# Designing an antibody Fv against a bacterial MazG-like protein

The target is a bacterial NTP pyrophosphohydrolase MazG-like domain-containing protein, possibly a single domain of it: MDFQTIVTKAVGIRNKYSELEKKKYGKEWTKEQVMEGFVGDVGDLMKLVMSKSGIRNIDNVDEKLAHELSDCFWCVIVLAQKYGVNLEEAFMKSMEELEKRIAVETTA

The starting Fv pairs a heavy chain (HC) with a light chain (LC): VH: QVQLQQSGTELVMPGASVKMSCKASGYTFAHDPSHWVKQRPGQGLEWIGSIIIGDGEASHNEKFKGKATLTVDESSSTAYMQLSSLTSEDSAVYFCSRERPPKDAMEYWGQGTSVTVSS VL: DIVLTQSPAILSVSPGERVSFSCRASQNVDNLLHWYQQRTNESPRLIIKYVSRSESGIPSRFSGSGSGTDFTLSINSVESEDIADYYCQQAYELPETFGGGTKLELK

Co-folded model of the target and the binder:
Amino acid sequence: MDFQTIVTKAVGIRNKYSELEKKKYGKEWTKEQVMEGFVGDVGDLMKLVMSKSGIRNIDNVDEKLAHELSDCFWCVIVLAQKYGVNLEEAFMKSMEELEKRIAVETTA
Amino acid sequence: QVQLQQSGTELVMPGASVKMSCKASGYTFAHDPSHWVKQRPGQGLEWIGSIIIGDGEASHNEKFKGKATLTVDESSSTAYMQLSSLTSEDSAVYFCSRERPPKDAMEYWGQGTSVTVSS
Amino acid sequence: DIVLTQSPAILSVSPGERVSFSCRASQNVDNLLHWYQQRTNESPRLIIKYVSRSESGIPSRFSGSGSGTDFTLSINSVESEDIADYYCQQAYELPETFGGGTKLELK
Repeated sequence: MDFQTIVTKAVGIRNKYSELEKKKYGKEWTKEQVMEGFVGDVGDLMKLVMSKSGIRNIDNVDEKLAHELSDCFWCVIVLAQKYGVNLEEAFMKSMEELEKRIAVETTA
Repeated sequence: QVQLQQSGTELVMPGASVKMSCKASGYTFAHDPSHWVKQRPGQGLEWIGSIIIGDGEASHNEKFKGKATLTVDESSSTAYMQLSSLTSEDSAVYFCSRERPPKDAMEYWGQGTSVTVSS
Repeated sequence: DIVLTQSPAILSVSPGERVSFSCRASQNVDNLLHWYQQRTNESPRLIIKYVSRSESGIPSRFSGSGSGTDFTLSINSVESEDIADYYCQQAYELPETFGGGTKLELK
């Protein structure tokens, strides 16, 4: 499965939610509201990470962790789309820059 | 984490109005829908309506149009519900709740406000 | 309005038994079906959202299933702390509606 297929599926789900939001509230979520949801998802992820380290006791932690990581991933993809960012391209460029920096520091 | 604190118990006379509040604290967002739910003693849950804190857009259950008026104060993250023309049928516990759309249901609930309409 | 019919009205069971709560919608609600637990004199508590997704902190013995119009909440081994009323709720269209509830009690 290539990354564009993942993006297409993620955006499709966002579009379904937008239709429900219009039906219920008369308008869809803004990109700022999507970001607010993402912050909430990150908080939930933190609780699950703390459970894995033994700080909290949460049943089914592995399944819940997988779901929450997936939700966070979805949020990042949706935000990138809403801000006109080609996420795959930006990611690959960032990784190439980091590789170059690491190589310079290793040869020093 | 959101915590919802509702205003205290109300004992009121028939025909009067009452206005109750639901104040959110913790990590709150202006666009979270705030819901109001009625529960008569020994009965189930009944959705009254919802309002968006950040813009004041309200949706009501048709059954409660004219009975319940929903408002907000965005600066204090407080939702309000006013019940008018009270009768014994309005004696109930009223809960507020918040969701974070689009993925969350009513995740956060207040402790409830008990309204008793005297005979 | 979408009517949610919960059955049975009361479930009486012994500790350790498996129980199932039924919720039937009068029309398709997709996966926008949520379950709440309410213990005596407490506020409702969200336990399962979107049919089958349990909240953090909810014991693994709780699970949800179903689609479209027929939904089930299950507890695979009932414990005394599970004694409560259980409600399904649809968020597919306005007005949002709850089922009439099912009371879980111990024999």

The site is mostly helical, with some loop residues, and mixes charged, aromatic and aliphatic side chains. Numbering runs sequentially along each chain shown.

All structures here are computed, so every effect on binding is a prediction rather than a measurement. Each variant is built from and compared with the baseline, the best design so far.

## HC P101M + LC S56D + LC Y92Q

What happens when CDR-H3, CDR-L2 and CDR-L3 change together?

The variant is inferior by the score and is dropped. It frees a proline-constrained backbone, adds an acid and removes an aromatic ring. Neither it nor the starting design docks reliably, so contacts cannot identify a culprit.

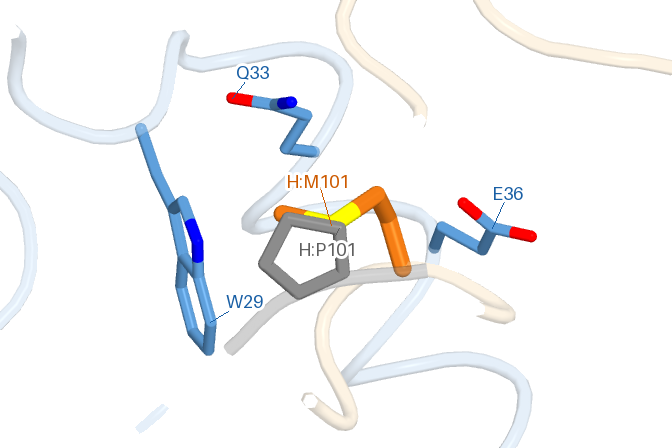
HC P101M appears near target Trp29, Gln33 and Glu36, with the old binder overlaid on the new pose (old side chain gray, new orange, target blue). Throughout, dashed lines are the polar contacts of just the one model drawn; only those that persist from model to model count as bonds in the text.

## HC K103V

How does valine compare with lysine in CDR-H3?

By the score it is inferior, and HC Lys103 stays. A long, positive side chain becomes short and nonpolar, but with the pose uncertain, no particular lost contact can be blamed.

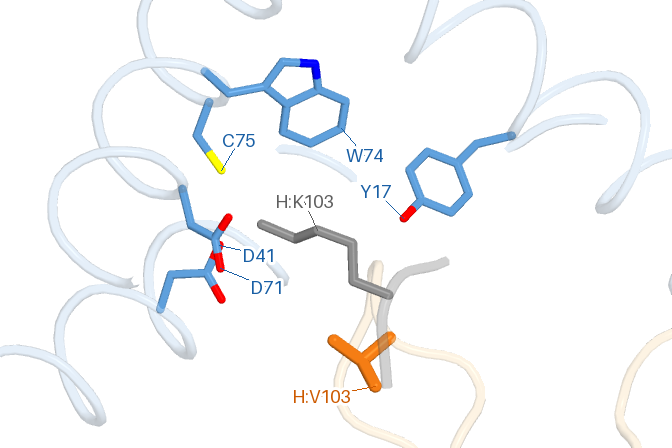
HC K103V is shown with target Tyr17, Asp41, Asp71 and Trp74.

## LC S56E

What does an added acid do in CDR-L2?

It yields a variant inferior by the score, leaving the baseline unchanged. Glutamate adds both length and negative charge, and the unsettled docking does not reveal which matters.

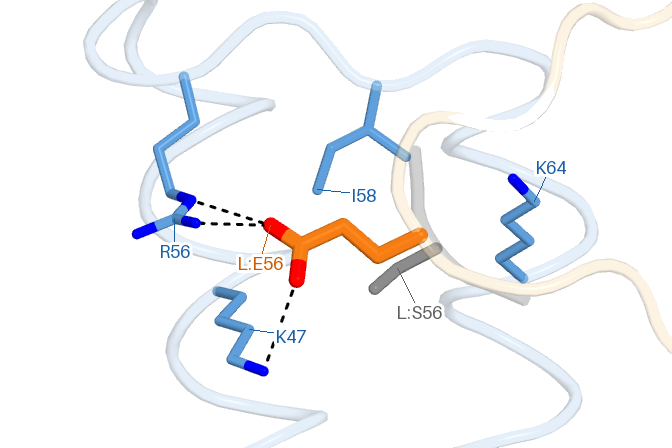
LC S56E is drawn with target Lys47, Arg56, Ile58 and Lys64.

## HC F29D + LC Y50V + LC S56R

What if CDR-H1 and CDR-L2 each lose a ring and gain a charge?

This combination is inferior by the score and is discarded. Losing aromatic surface may be costly, but there is neither a dependable pose nor an isolated replacement to confirm it.

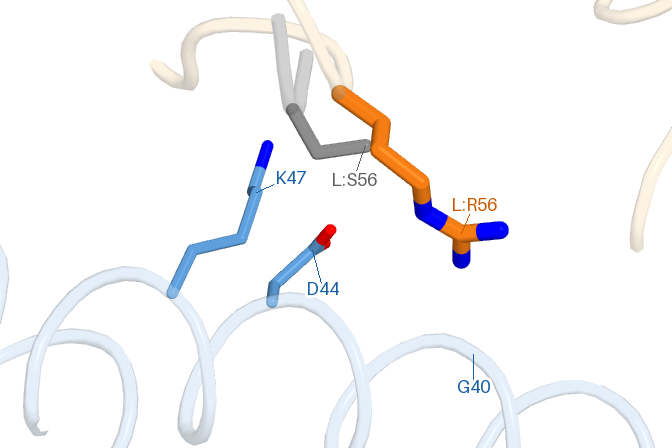
LC S56R appears with target Gly40, Asp44 and Lys47, the old binder superimposed on the new pose.

## HC K103R

Are lysine and arginine interchangeable in CDR-H3?

Here arginine is inferior by the score, so lysine remains. Since valine also falls short, lysine's shape may matter along with its charge, though the docking is too uncertain to show how.

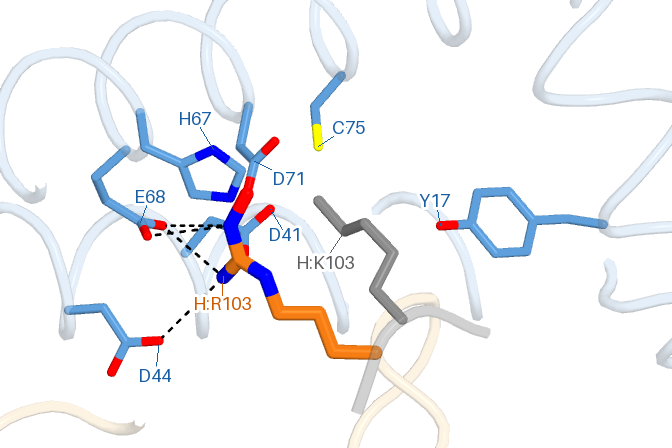
HC K103R is shown among target Asp41, Asp44, Glu68 and Asp71.

## HC S50K

How does the design respond to lysine in CDR-H2?

The result is inferior by the score, and serine is retained. A long, charged side chain may be hard to accommodate here, but no trustworthy contacts explain the outcome.

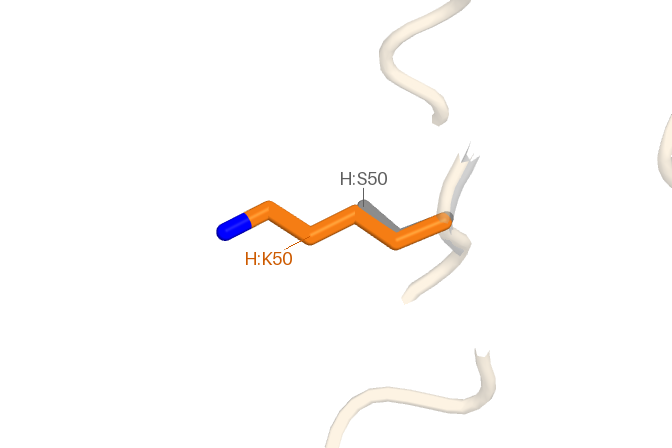
HC S50K is shown with the old binder overlaid on the new pose and no target residue near enough to draw.

## HC P102F

What comes of exchanging a CDR-H3 proline for phenylalanine?

The variant is about level by the score, and the baseline stands. A large nonpolar group seems tolerated, although the Fv still has no well-defined placement.

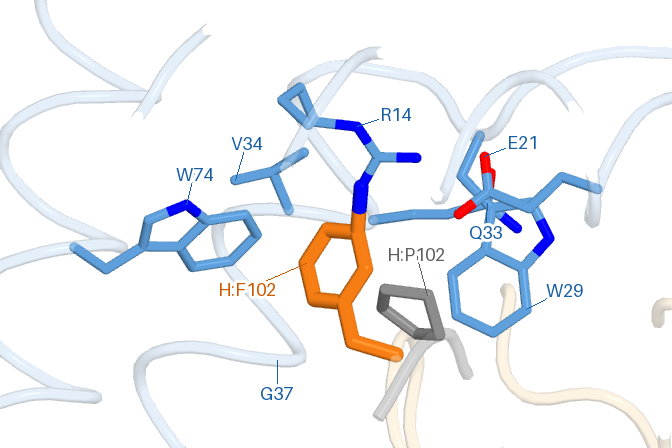
HC P102F is drawn with target Trp29, Val34, Gly37 and Trp74.

## HC H31Y

Does CDR-H1 do better with histidine or tyrosine?

Tyrosine is inferior by the score, so histidine stays. The larger ring has different hydrogen-bonding geometry, but neither pose is firm enough to supply an explanation.

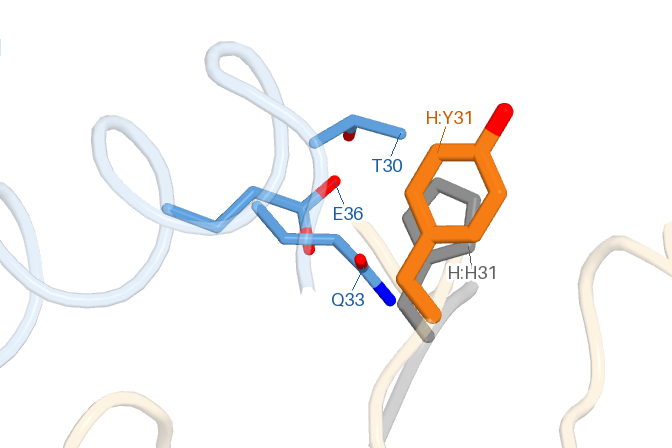
HC H31Y appears beside target Thr30, Gln33 and Glu36.

## LC L94H

What follows when histidine replaces leucine in CDR-L3?

The variant is superior by the score and becomes the baseline. Leucine's contacts are unknown, but the model now settles on a credible pose. LC His94 rests against target Lys24 and Tyr25 and hydrogen-bonds to the Lys24 backbone. Leucine's side chain cannot form such a bond, so a compact polar ring may help fix the Fv in place.

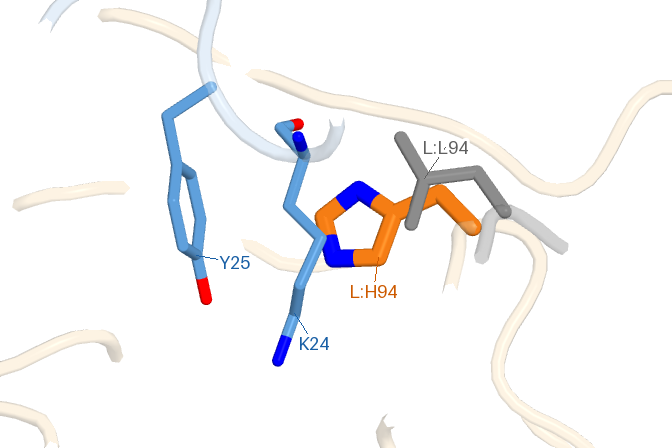
LC L94H is shown with target Lys24 and Tyr25.

## HC P102M

How does methionine fare at this CDR-H3 position?

It is superior by the score and is carried forward. Proline lies against target Trp29 alone, whereas methionine also reaches target Val34, Gly37 and Trp74. Elsewhere, LC Leu32 loses contact with target Leu20.

A flexible nonpolar chain plausibly fills this hydrophobic patch better. Phenylalanine's neutral result may reflect its rigid shape, but that variant also lacks LC His94, so the comparison is imperfect.

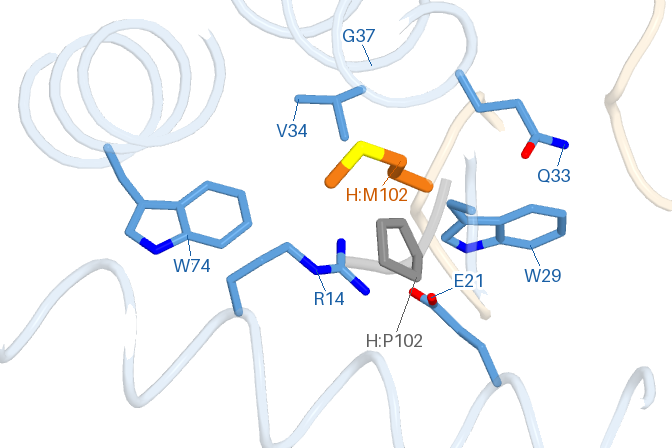
HC P102M is drawn among target Trp29, Gln33, Val34, Gly37 and Trp74.

## LC S56F

What is the effect of phenylalanine in CDR-L2?

By the score, this variant is superior, and the replacement is kept. Serine only grazes target Lys47, Ile58 and Lys64, while phenylalanine presses against target Asp44, Lys47, Leu48 and Lys64. Hydrogen bonds also appear from LC Arg53 to target His67 and from LC Ser54 to target Lys64.

Lysines have long hydrocarbon stems, which together with leucine can seat a ring. A preference for nonpolar packing would also fit the poorer result with glutamate, and those of the combinations containing aspartate or arginine here.

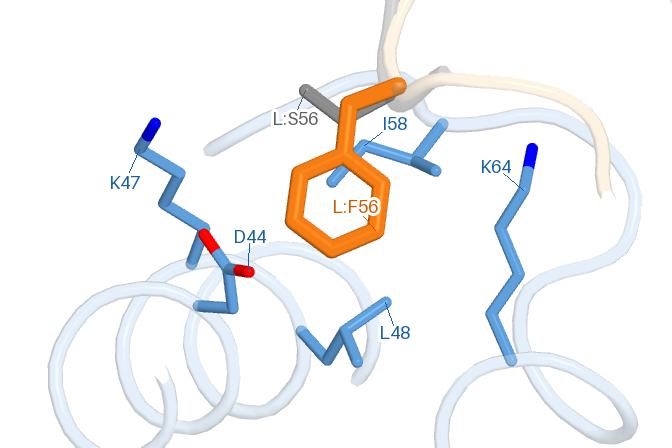
LC S56F appears with target Asp44, Lys47, Leu48, Ile58 and Lys64.

## HC P33I

Does it matter if a CDR-H1 proline becomes isoleucine?

Isoleucine is superior by the score and joins the baseline. Both residues contact target Tyr25 and Trp29. HC Lys103 gains a hydrogen bond to the target Gly37 backbone, while HC Ile52 loses contact with target Tyr25. The branched side chain may fit the rings more snugly, or the loop may relax, but the unchanged partners leave the cause open.

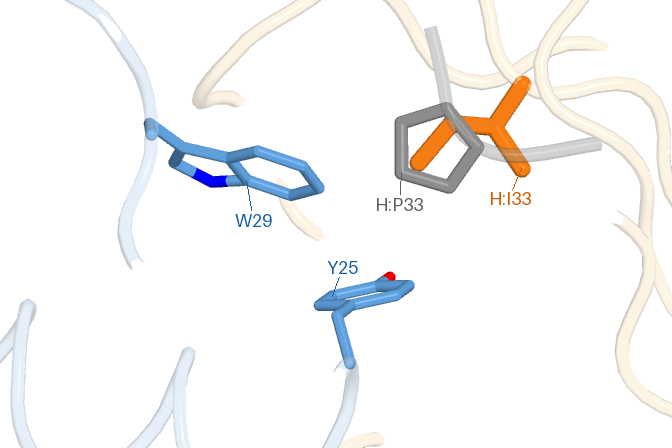
HC P33I is shown beside target Tyr25 and Trp29.

## LC H94W

What does a larger ring do in CDR-L3?

Tryptophan is far inferior by the score, so histidine is retained. Like histidine, it contacts target Lys24 and Tyr25 and bonds to the Lys24 backbone. However, salt bridges vanish between HC Asp55 and target Lys27 and between LC Glu93 and target Lys23. The added bulk probably shifts the interface, at a cost that a new hydrogen bond from the LC Glu55 backbone to target Lys64 does not repay.

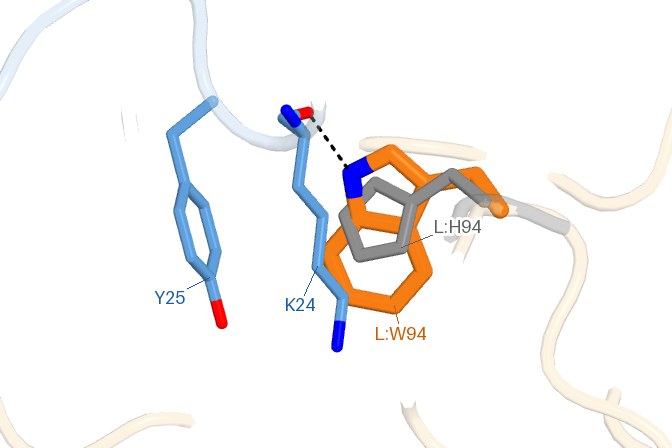
LC H94W is drawn with target Lys24 and Tyr25.

## HC M102S

How does serine compare with methionine in CDR-H3?

The variant is markedly inferior by the score, and methionine stays. Serine merely brushes target Trp29, Gln33, Val34 and Gly37 and no longer reaches Trp74. HC Ile52 loses contact with target Trp29, and HC Arg100 loses its hydrogen bond to the target Gly40 backbone and its salt bridge with target Asp44, although HC Lys103 picks up a bridge to that acid. Filling the hydrophobic patch therefore seems to support the surrounding contacts too.

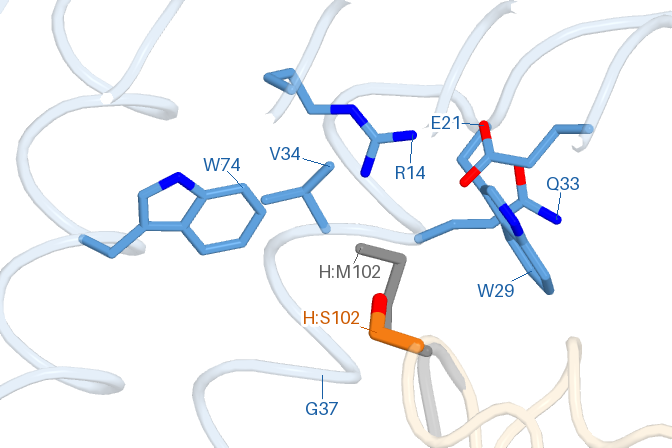
HC M102S appears with target Trp29, Gln33, Val34, Gly37 and Trp74.

## HC G54K + HC E99Q + HC D104T

What results from adding a lysine to CDR-H2 while removing two acids from CDR-H3?

The combination is superior by the score, and all three replacements are adopted. Before and after, HC positions 54 and 104 make no lasting target contact, and HC position 99 only skims target Tyr25. HC Met102 gains contact with target Gln33, while HC Lys103 loses its bond to the target Gly37 backbone.

Direct contacts thus explain little. A more positive binder may suit the site's acidic residues, but no single replacement can be credited.

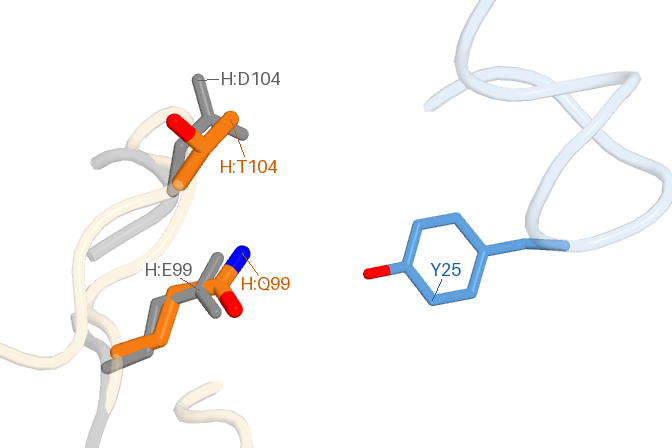
HC E99Q + HC D104T are shown with target Tyr25.

## The resulting design

The best design overall carries HC P33I + G54K + E99Q + P102M + D104T and LC S56F + L94H. It is far superior to the start by the score, and its interface is predicted with confidence.

Its sequences are: VH: QVQLQQSGTELVMPGASVKMSCKASGYTFAHDISHWVKQRPGQGLEWIGSIIIKDGEASHNEKFKGKATLTVDESSSTAYMQLSSLTSEDSAVYFCSRQRPMKTAMEYWGQGTSVTVSS VL: DIVLTQSPAILSVSPGERVSFSCRASQNVDNLLHWYQQRTNESPRLIIKYVSRSEFGIPSRFSGSGSGTDFTLSINSVESEDIADYYCQQAYEHPETFGGGTKLELK

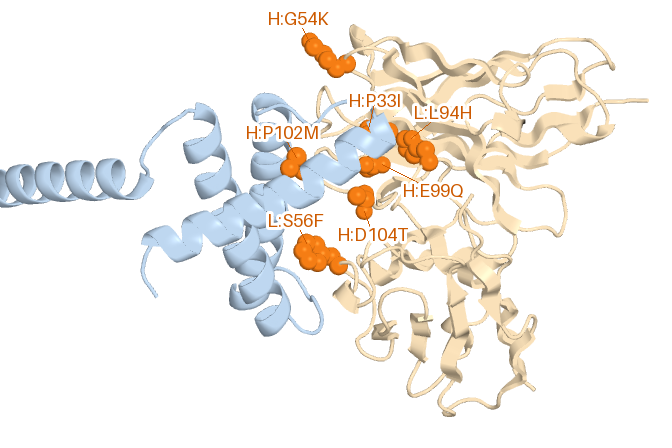
The final complex is shown with the target pale blue, the binder pale orange and side chains that differ from the start as orange spheres.

## What this target wants from a binder

The predictions favor well-fitted nonpolar side chains: flexible methionine at HC 102 against target Trp29, Val34 and Trp74, isoleucine at HC 33 against target Tyr25 and Trp29, and phenylalanine at LC 56 among target Lys47, Leu48, Ile58 and Lys64. At LC 94 they favor compact histidine, bonded to the target Lys24 backbone.

Charge pairs complete the modeled interface. HC Arg100, HC Lys103 and LC Arg53 meet target Asp44, Asp41 and Asp71, respectively. HC Asp55 and HC Glu57 meet target Lys27, and LC Glu96 meets target Lys24. In CDR-H1, HC Phe29 covers target Glu36, Val39 and Gly40, while HC His31 hydrogen-bonds to that glutamate. The more positive set at HC 54, 99 and 104 is favored as a group.

The predictions argue most strongly against shrinking HC 102 to serine or enlarging LC 94 to tryptophan. On the weaker evidence of uncertain poses, they also disfavor glutamate at LC 56, valine or arginine at HC 103, lysine at HC 50 and tyrosine at HC 31.